Swapping residues in an antibody Fv against a DUF771 protein

The target was a DUF771 domain-containing protein from Paenibacillaceae.

Target sequence: MEERTEFKIIIDPKYIRQLIEDETRRLLQDKGPGMWWDLKRLEAETCRKRDWLLENVLLNPAFKEQMQFITNNCEGGRWMFRGLEMQRFLDEHFHDLNRPR

Starting Fv, numbered sequentially along each chain: VH: QVQLQQSGPELVKPGASVKISCKASGYTFTNNESNWVKQRPGQGLEWIGRINLGDGKTNYSEKFKGKATLTADKSSSTAYMHLSSLTSVDSAVYFCARRQIGSPDDDLKYYWGQGTSVTVSS VL: DILLTQSPAILSVSPGERVSLSCRASQSVGMRLHWYQQRTNGSPRPLIKYAGYLDSGIPSRFSGSGSGTDFTLNINSVESEDIADYFCQQSVGPTYTFGAGTKLELK

A model of the two together, with the target as the first chain:
């Protein structure tokens, strides 16, 4: 009497959970703000160019204290920003940044 | 292309007043500022003051408070400088300059007029 | 008002030389320091904005550096068309100022 072997795919719930968690973590990391931004990243995130950012954000006296916290205080050198903090700043000031000075 | 056209030369007597105009042609933004600069013959540049064409806010060099008054007509994109109580030390070339930032590339732009000669003689 | 001191007052050069022009502020202006060129009988022409960024159309032989109180304009190989007066200007506000200028002339 020949034994008939059936092929059966059993989905392991733990394996599926791990795949979902890994893919979710990957997607969130790809969309995260990152730890440090350069000026090119800030231009990309705001859709504004260097001179506008210098005038309205980075060298704006109204934001001097906030910029001291967010930036490496680089006058004349390479700009570096705390990415998460800059994102919070931009969200908080979205409406204010389009106003005439 | 933005171009600034200043009003023509002025020859006036001591004690008189003059009003110099500076009109922008071409594309401009409302959020810009008109700066005014004095240059005596053979000398450097002296900043007089500025006016924001968007809100009319002014700032003056201390030396020129009481001498210069800045106004603007936003609809014609024209800035004005009124100089009062003229004396020989007021004889100079006066420049306007528009400082603006915005489209199309967010570049800070500086546009200078051709200068207006003011001569104060008796 | 913030005093801007430019040196030297006059600089004599030959074509091809590298030159440096100094601008010193009486107090910190951060990066709000700009450079202008003025040829004889001409209007001022923007060269450098925010201490180190070239204005559009300015040749790459020009460069700017510095922050705070000490600033430098460099021309890495002077050409005859570069003969002019050069001014620094601060934009910290609420009042602006210019330096007295450096005259660049041929030997």
């Amino acid at each position: 009497m020949e034994e008939r072997t059936e092929f059966k795919i059993i989905i392991d719930p733990k394996y599926i959970r791990q795949l979902i968690e890994d893919e979710t973590r990957r997607l969130l990391q790809d969309k995260g703000p990152g730890m440090w931004w350069d000026l090119k990243r800030l231009e990309a995130e705001t859709c504004r160019k260097r001179d506008w950012l210098l005038e309205n954000v980075l060298l704006n006296p109204a934001f001097k204290e906030q910029m001291q916290f967010i930036t490496n205080n680089c006058e004349g050198g390479r700009w570096m920003f705390r990415g998460l903090e800059m994102q919070r700043f931009l969200d908080e000031h979205f409406h204010d940044l389009n106003r005439p000075r | 292309q933005v171009q600034l056209q200043q009003s023509g030369p002025e020859l006036v007597k001591p004690g008189a007043s003059v009003k110099i105009s500076c009109k922008a042609s071409g594309y401009t933004f409302t959020n810009n500022e008109s700066n005014w600069v004095k240059q005596r013959p053979g000398q450097g540049l002296e900043w007089i003051g500025r006016i924001n064409l968007g809100d009319g806010k002014t700032n003056y060099s201390e030396k020129f408070k009481g001498k210069a008054t800045l106004t603007a007509d936003k609809s014609s994109s024209t800035a004005y400088m009124h100089l009062s109580s003229l004396t020989s030390v007021d004889s100079a070339v006066y420049f306007c300059a528009r400082r603006q930032i915005g489209s199309p590339d967010d570049d800070l732009k500086y546009y200078w007029g051709q200068g207006t000669s003011v001569t104060v003689s008796s | 008002d913030i005093l801007l001191t430019q040196s030297p007052a006059i600089l004599s050069v030959s074509p091809g030389e590298r030159v440096s022009l100094s601008c010193r502020a009486s107090q910190s202006v951060g990066m709000r320091l700009h450079w202008y060129q003025q040829r004889t009988n001409g209007s001022p022409r923007p060269l450098i904005k925010y201490a180190g960024y070239l204005d559009s159309g300015i040749p790459s032989r020009f460069s700017g550096s510095g922050s705070g109180t000490d600033f430098t304009l460099n021309i890495n190989s002077v050409e005859s068309e570069d003969i002019a007066d050069y001014f620094c200007q601060q934009s910290v506000g609420p009042t602006y100022t210019f330096g007295a200028g450096t005259k660049l002339e041929l030997k």

All structures and effects on binding here came from computer prediction, and none was measured.

The first mutant carried VH Leu108→Ile, in CDR-H3, and its predicted effect was to reduce binding relative to the starting design. The leucine had packed on the target's Asp51 and hydrogen-bonded to it through the backbone. With isoleucine, the Fv could not be placed reliably. Branching next to the main chain may have disturbed that backbone bond.

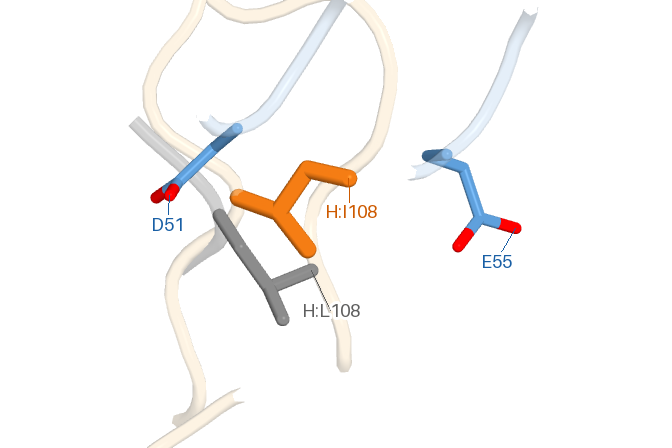
VH Leu108→Ile, with the old side chain in gray, the new one in orange, and the target's Asp51 and Glu55 in blue. Throughout, dashed lines are the polar contacts of just the one model drawn; only those that persist from model to model count as bonds in the text.

VH Asn31→Ser, in CDR-H1, was set against the starting design, and its modelled binding was indistinguishable. The asparagine only grazed the target's C-terminal Pro100 and Arg101, and the serine made no lasting contact, so little seemed at stake. The swap was not kept.

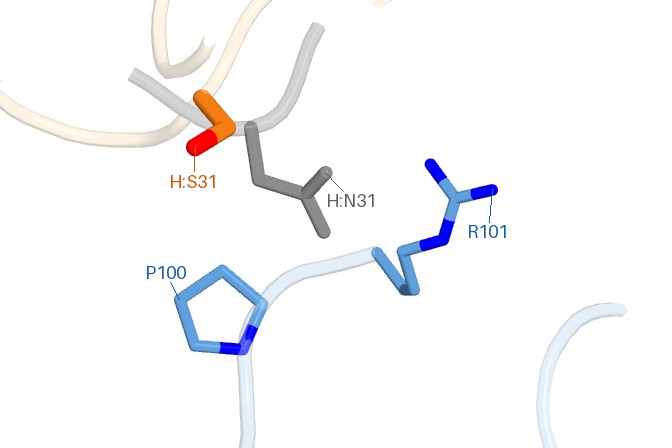
VH Asn31→Ser, with the target's Pro100 and Arg101.

With VL Arg32→Phe, in CDR-L1, recognition of the target was expected to deteriorate. The arginine formed a salt bridge with the target's Glu55, hydrogen-bonded to the backbone of Leu59 and packed on that residue. Phenylalanine offers neither charge nor a hydrogen-bond donor, which probably explained why no convincing complex emerged.

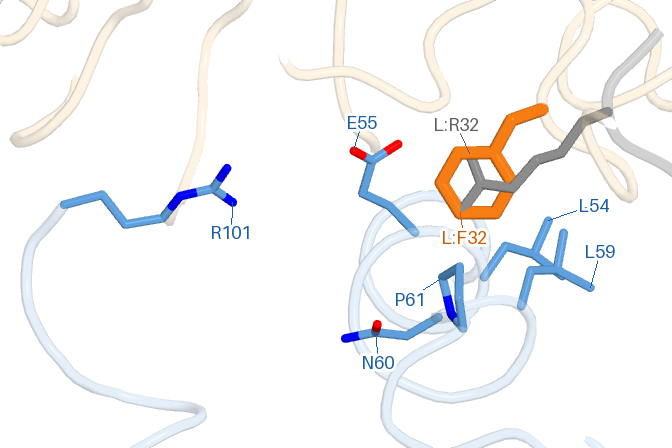
VL Arg32→Phe, with target residues including Glu55, Leu59 and Asn60.

The computed effect of VH Asp55→His, in CDR-H2, was to weaken binding. The aspartate had no persistent contact with the target, yet the mutant's position became uncertain. The contacts did not account for this.

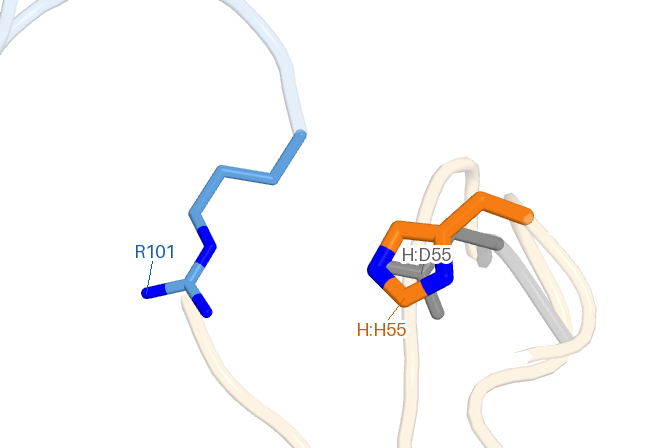
VH Asp55→His, with the target's Arg101.

VH Asp106→Ser, in CDR-H3, was compared with the starting design, and its predicted binding was inferior. The aspartate made a salt bridge with the target's Arg48, hydrogen-bonded to the backbones of Lys49 and Trp52, and packed on both. The serine mutant found no dependable binding mode, presumably because a short, neutral side chain could not pair with this basic loop.

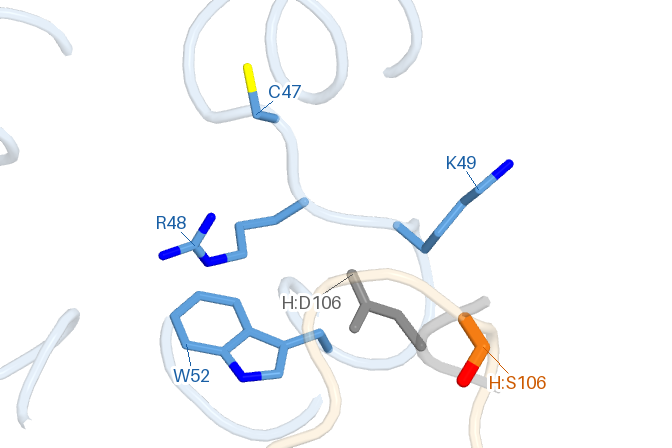
VH Asp106→Ser, with the target's Cys47, Arg48, Lys49 and Trp52.

Next door, with VH Asp105→Lys, recognition was predicted to decline. The aspartate had only brushed the target's Lys49, but reversing its charge left the docking ambiguous. A lysine may have been repelled by the target's run of Arg48, Lys49 and Arg50.

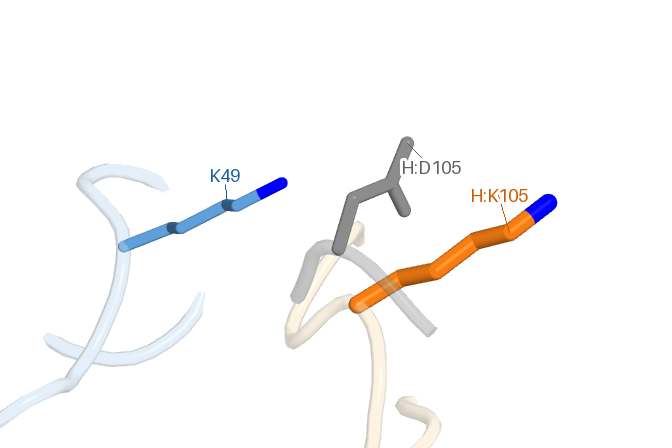
VH Asp105→Lys, with the target's Lys49.

What VH Ile101→Pro did to modelled binding was lower it. This CDR-H3 isoleucine lay against Asp51, Trp52 and Glu55 on a target helix. Proline has less reach and restricts the backbone, and either could have been why the mutant had no well-defined placement.

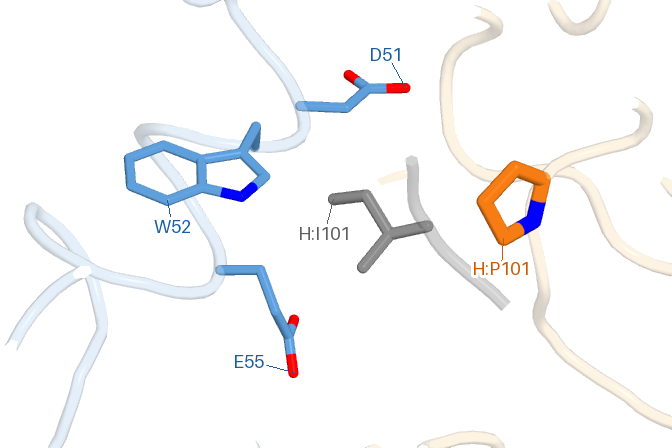
VH Ile101→Pro laid onto the earlier design's pose, with the target's Asp51, Trp52 and Glu55.

VL Gly30→Thr, in CDR-L1, was set against the starting design, and its computed binding proved superior. Glycine had made no regular contact, whereas threonine lightly touched the target's Leu59 and Glu75. Elsewhere, VH Asp106 gained packing on the target's Arg48. The new touches were faint, so the threonine may also have helped by steadying its loop. This mutant became the current lead.

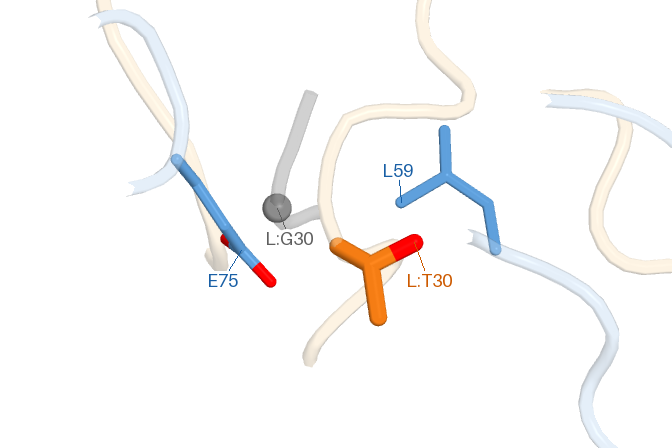
VL Gly30→Thr, with the target's Leu59 and Glu75.

With VL Tyr53→Phe, in CDR-L2, recognition was expected to fall far below that of the current lead. The tyrosine packed on the target's Arg50 and Leu54, and the mutant gave no trustworthy complex. Since only the hydroxyl had been removed, that group appeared to matter, although packing alone did not explain so large a loss.

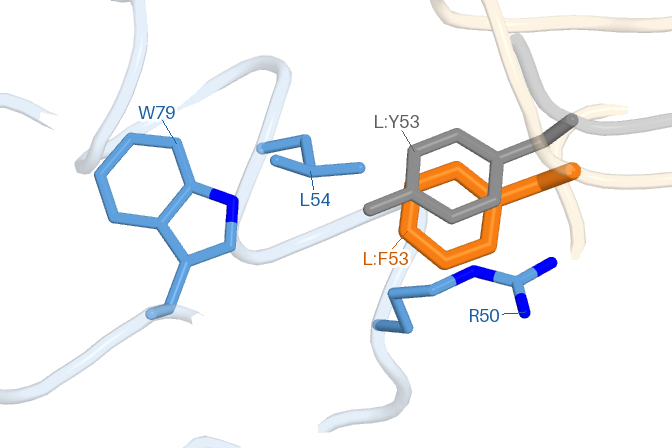
VL Tyr53→Phe, with the target's Arg50, Leu54 and Trp79.

The predicted effect of VH Gly102→Pro, in CDR-H3, was to improve binding over the current lead. Glycine had scarcely reached the target's Trp52; proline packed on Asp51, and the Fv shifted on the target. VH Ile101 gave up its packing on Asp51, Trp52 and Glu55, while VH Pro104 settled against the target's Arg48 and Trp52 and made a backbone-to-backbone hydrogen bond with Lys49. Proline plausibly stiffened the loop in a shape that suited this surface. The swap joined VL Thr30 in the current lead.

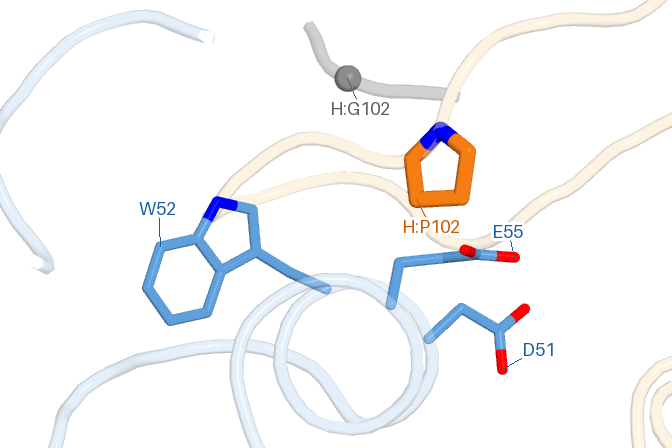
VH Gly102→Pro, with the old binder laid onto the new pose and the target's Asp51, Trp52 and Glu55.

VH Leu108→Ser was compared with the current lead, and its modelled binding was about the same. Serine preserved the backbone hydrogen bond to the target's Asp51 and traded leucine's packing for a side-chain hydrogen bond to that residue. VL Tyr50 also picked up packing on the target's Leu59. Taken with the earlier isoleucine mutant, this suggested that an undisturbed backbone mattered more than hydrophobic bulk. The leucine stayed.

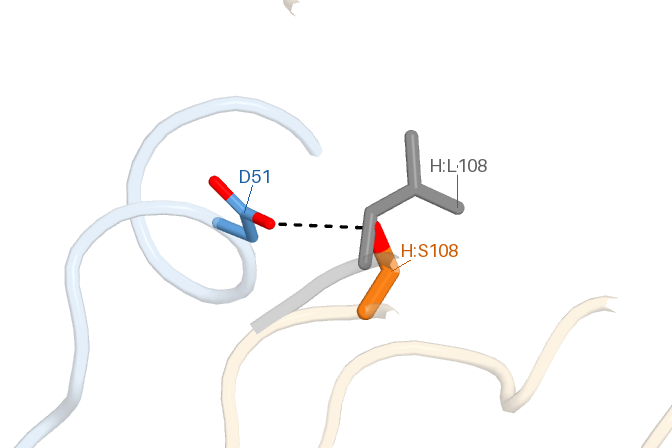
VH Leu108→Ser, with the target's Asp51.

With VH Asp107→Glu, in CDR-H3, recognition was predicted to worsen. In the current lead, the aspartate hydrogen-bonded to the backbone of the target's Arg50 and Asp51 and packed on Asp51, despite their like charges. Glutamate lost those interactions but kept the unfavorable charge proximity, and new packing of VL Tyr50 on the target's Leu59 did not compensate. The extra methylene probably carried the carboxylate past its backbone partners.

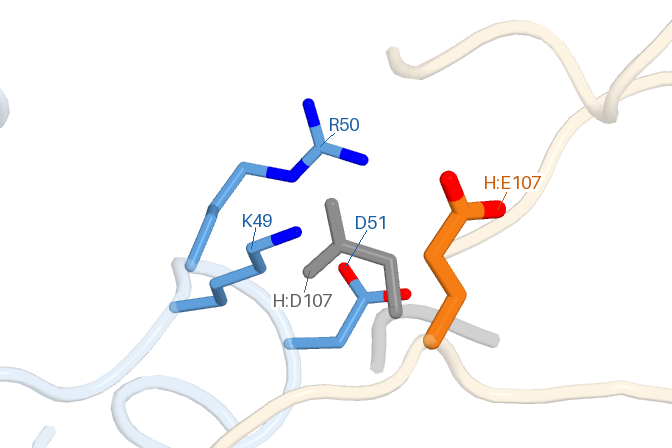
VH Asp107→Glu, with the target's Lys49, Arg50 and Asp51.

What VL Gly52→Tyr did to computed binding was strengthen it. This CDR-L2 glycine had no stable contact, while the tyrosine packed on Gly77 in a target loop. A glycine on the target leaves its backbone exposed, which likely gave the ring a surface to rest on. The swap was added to the current lead alongside VL Thr30 and VH Pro102.

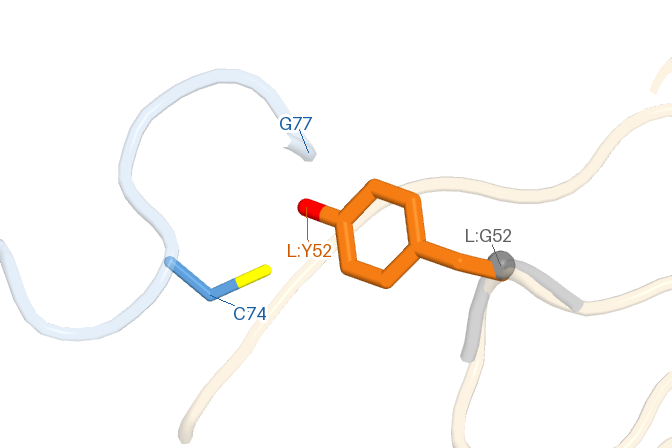
VL Gly52→Tyr, with the target's Cys74 and Gly77.

VL Tyr53→Leu was set against this current lead, and its predicted binding was far inferior. By now the tyrosine both packed on the target's Arg50 and hydrogen-bonded to Trp79. Leucine retained the packing but lost the hydrogen bond, even as VL Tyr52 gained contact with the target's Cys74. As with phenylalanine, the missing hydroxyl was the likely cause.

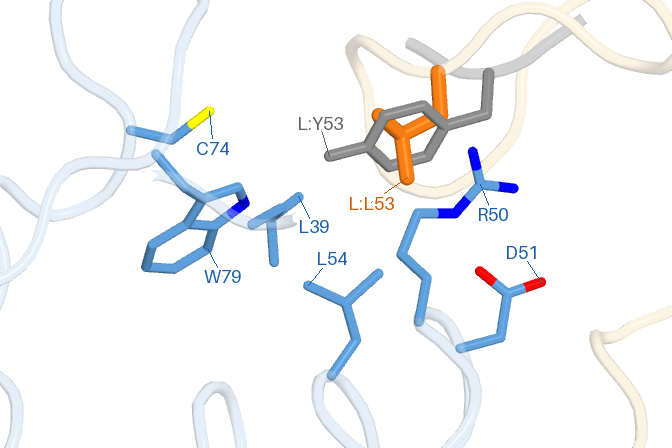
VL Tyr53→Leu, with target residues including Arg50, Leu54, Cys74 and Trp79.

With VL Tyr53→Val, recognition was expected to deteriorate sharply. Valine still packed on the target's Arg50 but offered nothing to Trp79. VL Tyr52 left the target's Gly77 to pack on Cys74 and hydrogen-bond to Trp79, and VL Arg32 added a hydrogen bond to the backbone of the target's Glu55. Evidently a bond to Trp79 from the neighboring position could not replace what VL Tyr53 supplied.

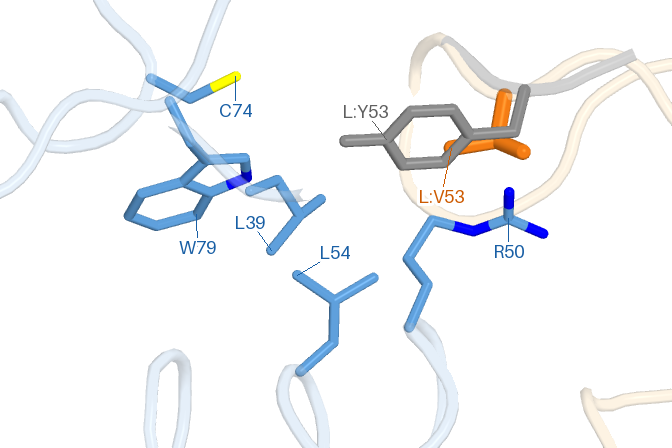
VL Tyr53→Val, with target residues including Arg50, Leu54, Cys74 and Trp79.

The modelled effect of VH Ser103→Phe, in CDR-H3, was to reduce binding greatly. Serine skimmed the target's Lys49 and Trp52, and phenylalanine merely skimmed Trp52. More tellingly, VH Asp107 lost its hydrogen bond to the backbone of the target's Arg50. A bulky ring between the loop's prolines may have distorted it while gaining no useful packing.

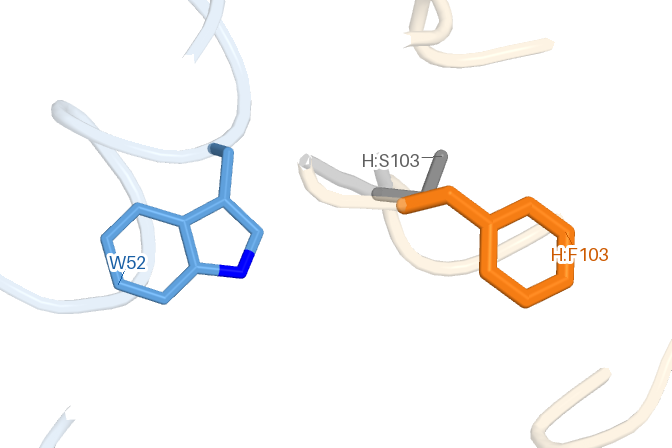
VH Ser103→Phe, with the target's Trp52.

VL Arg32→Ser was compared with the current lead, and its computed binding was weaker. The salt bridge to the target's Glu55 and the hydrogen bond to the Leu59 backbone disappeared, and packing on Leu59 dwindled to a light touch. VH Pro102 gained packing on the target's Trp52 and Glu55, without making up the loss. With both phenylalanine and serine faring worse, arginine's combination of reach and charge seemed to be what counted.

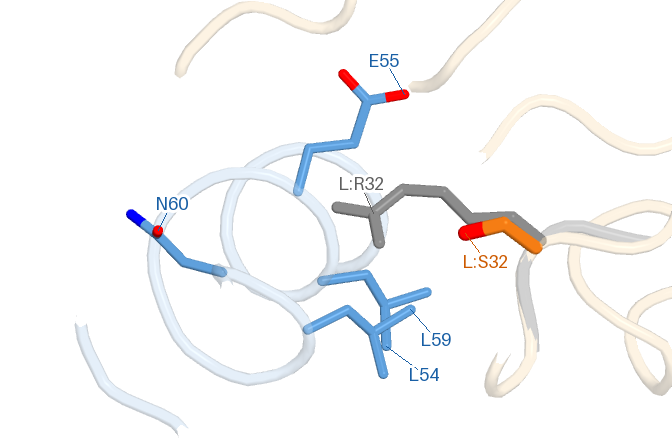
VL Arg32→Ser, with the target's Leu54, Glu55, Leu59 and Asn60.

The best design overall therefore carried VL Gly30→Thr, VH Gly102→Pro and VL Gly52→Tyr. It was predicted to bind far better than the starting Fv, and its interface was modelled with confidence.

Final sequence: VH: QVQLQQSGPELVKPGASVKISCKASGYTFTNNESNWVKQRPGQGLEWIGRINLGDGKTNYSEKFKGKATLTADKSSSTAYMHLSSLTSVDSAVYFCARRQIPSPDDDLKYYWGQGTSVTVSS VL: DILLTQSPAILSVSPGERVSLSCRASQSVTMRLHWYQQRTNGSPRPLIKYAYYLDSGIPSRFSGSGSGTDFTLNINSVESEDIADYFCQQSVGPTYTFGAGTKLELK

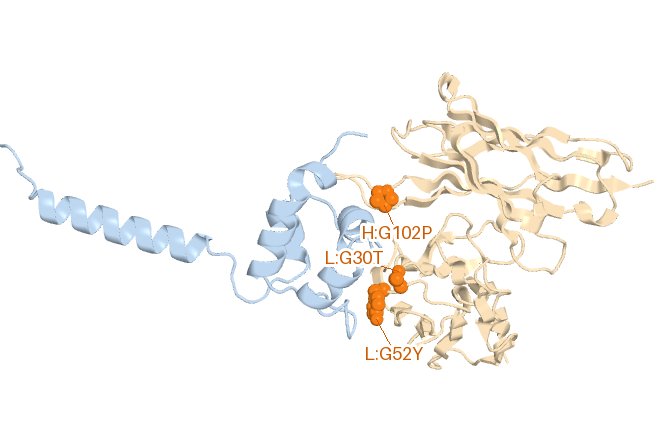
The whole final complex, with the target in pale blue, the Fv in pale orange, and side chains that differ from the start as orange spheres.

For this target, the predictions favored a binder that held the stretch from Arg48 to Leu59 and reached across to the loop bearing Cys74, Gly77 and Trp79. In CDR-H3, they favored prolines at VH 102 and 104, packing on the target's Asp51 and on Arg48 and Trp52 respectively, with a small residue between them. VH 107 called for a short aspartate to meet the target backbone at Arg50 and Asp51. VH 108 accepted leucine or serine, both keeping the backbone bond to Asp51.

On the light chain, the predictions favored arginine at VL 32 for the target's Glu55 and Leu59, and tyrosine at VL 53 for Arg50 and Trp79. Threonine at VL 30 and tyrosine at VL 52 were preferred to glycine at the rim. Other contacts in the final model were never tested by a swap: VL Met31 packed on the target's Leu59, Cys74 and Trp79, VL Lys49 formed a salt bridge with Asp51, and VL Tyr50 lay on Asp51, Leu54 and Glu55 and hydrogen-bonded to Glu55.

The predictions argued most strongly against a purely hydrophobic side chain at VL 53 and a bulky ring at VH 103. They also disfavored removing the charge at VL 32, lengthening VH Asp107 and placing isoleucine at VH 108. In the starting pose, the same held for proline at VH 101, histidine at VH 55 and giving up the aspartates at VH 105 or 106 near the target's basic loop.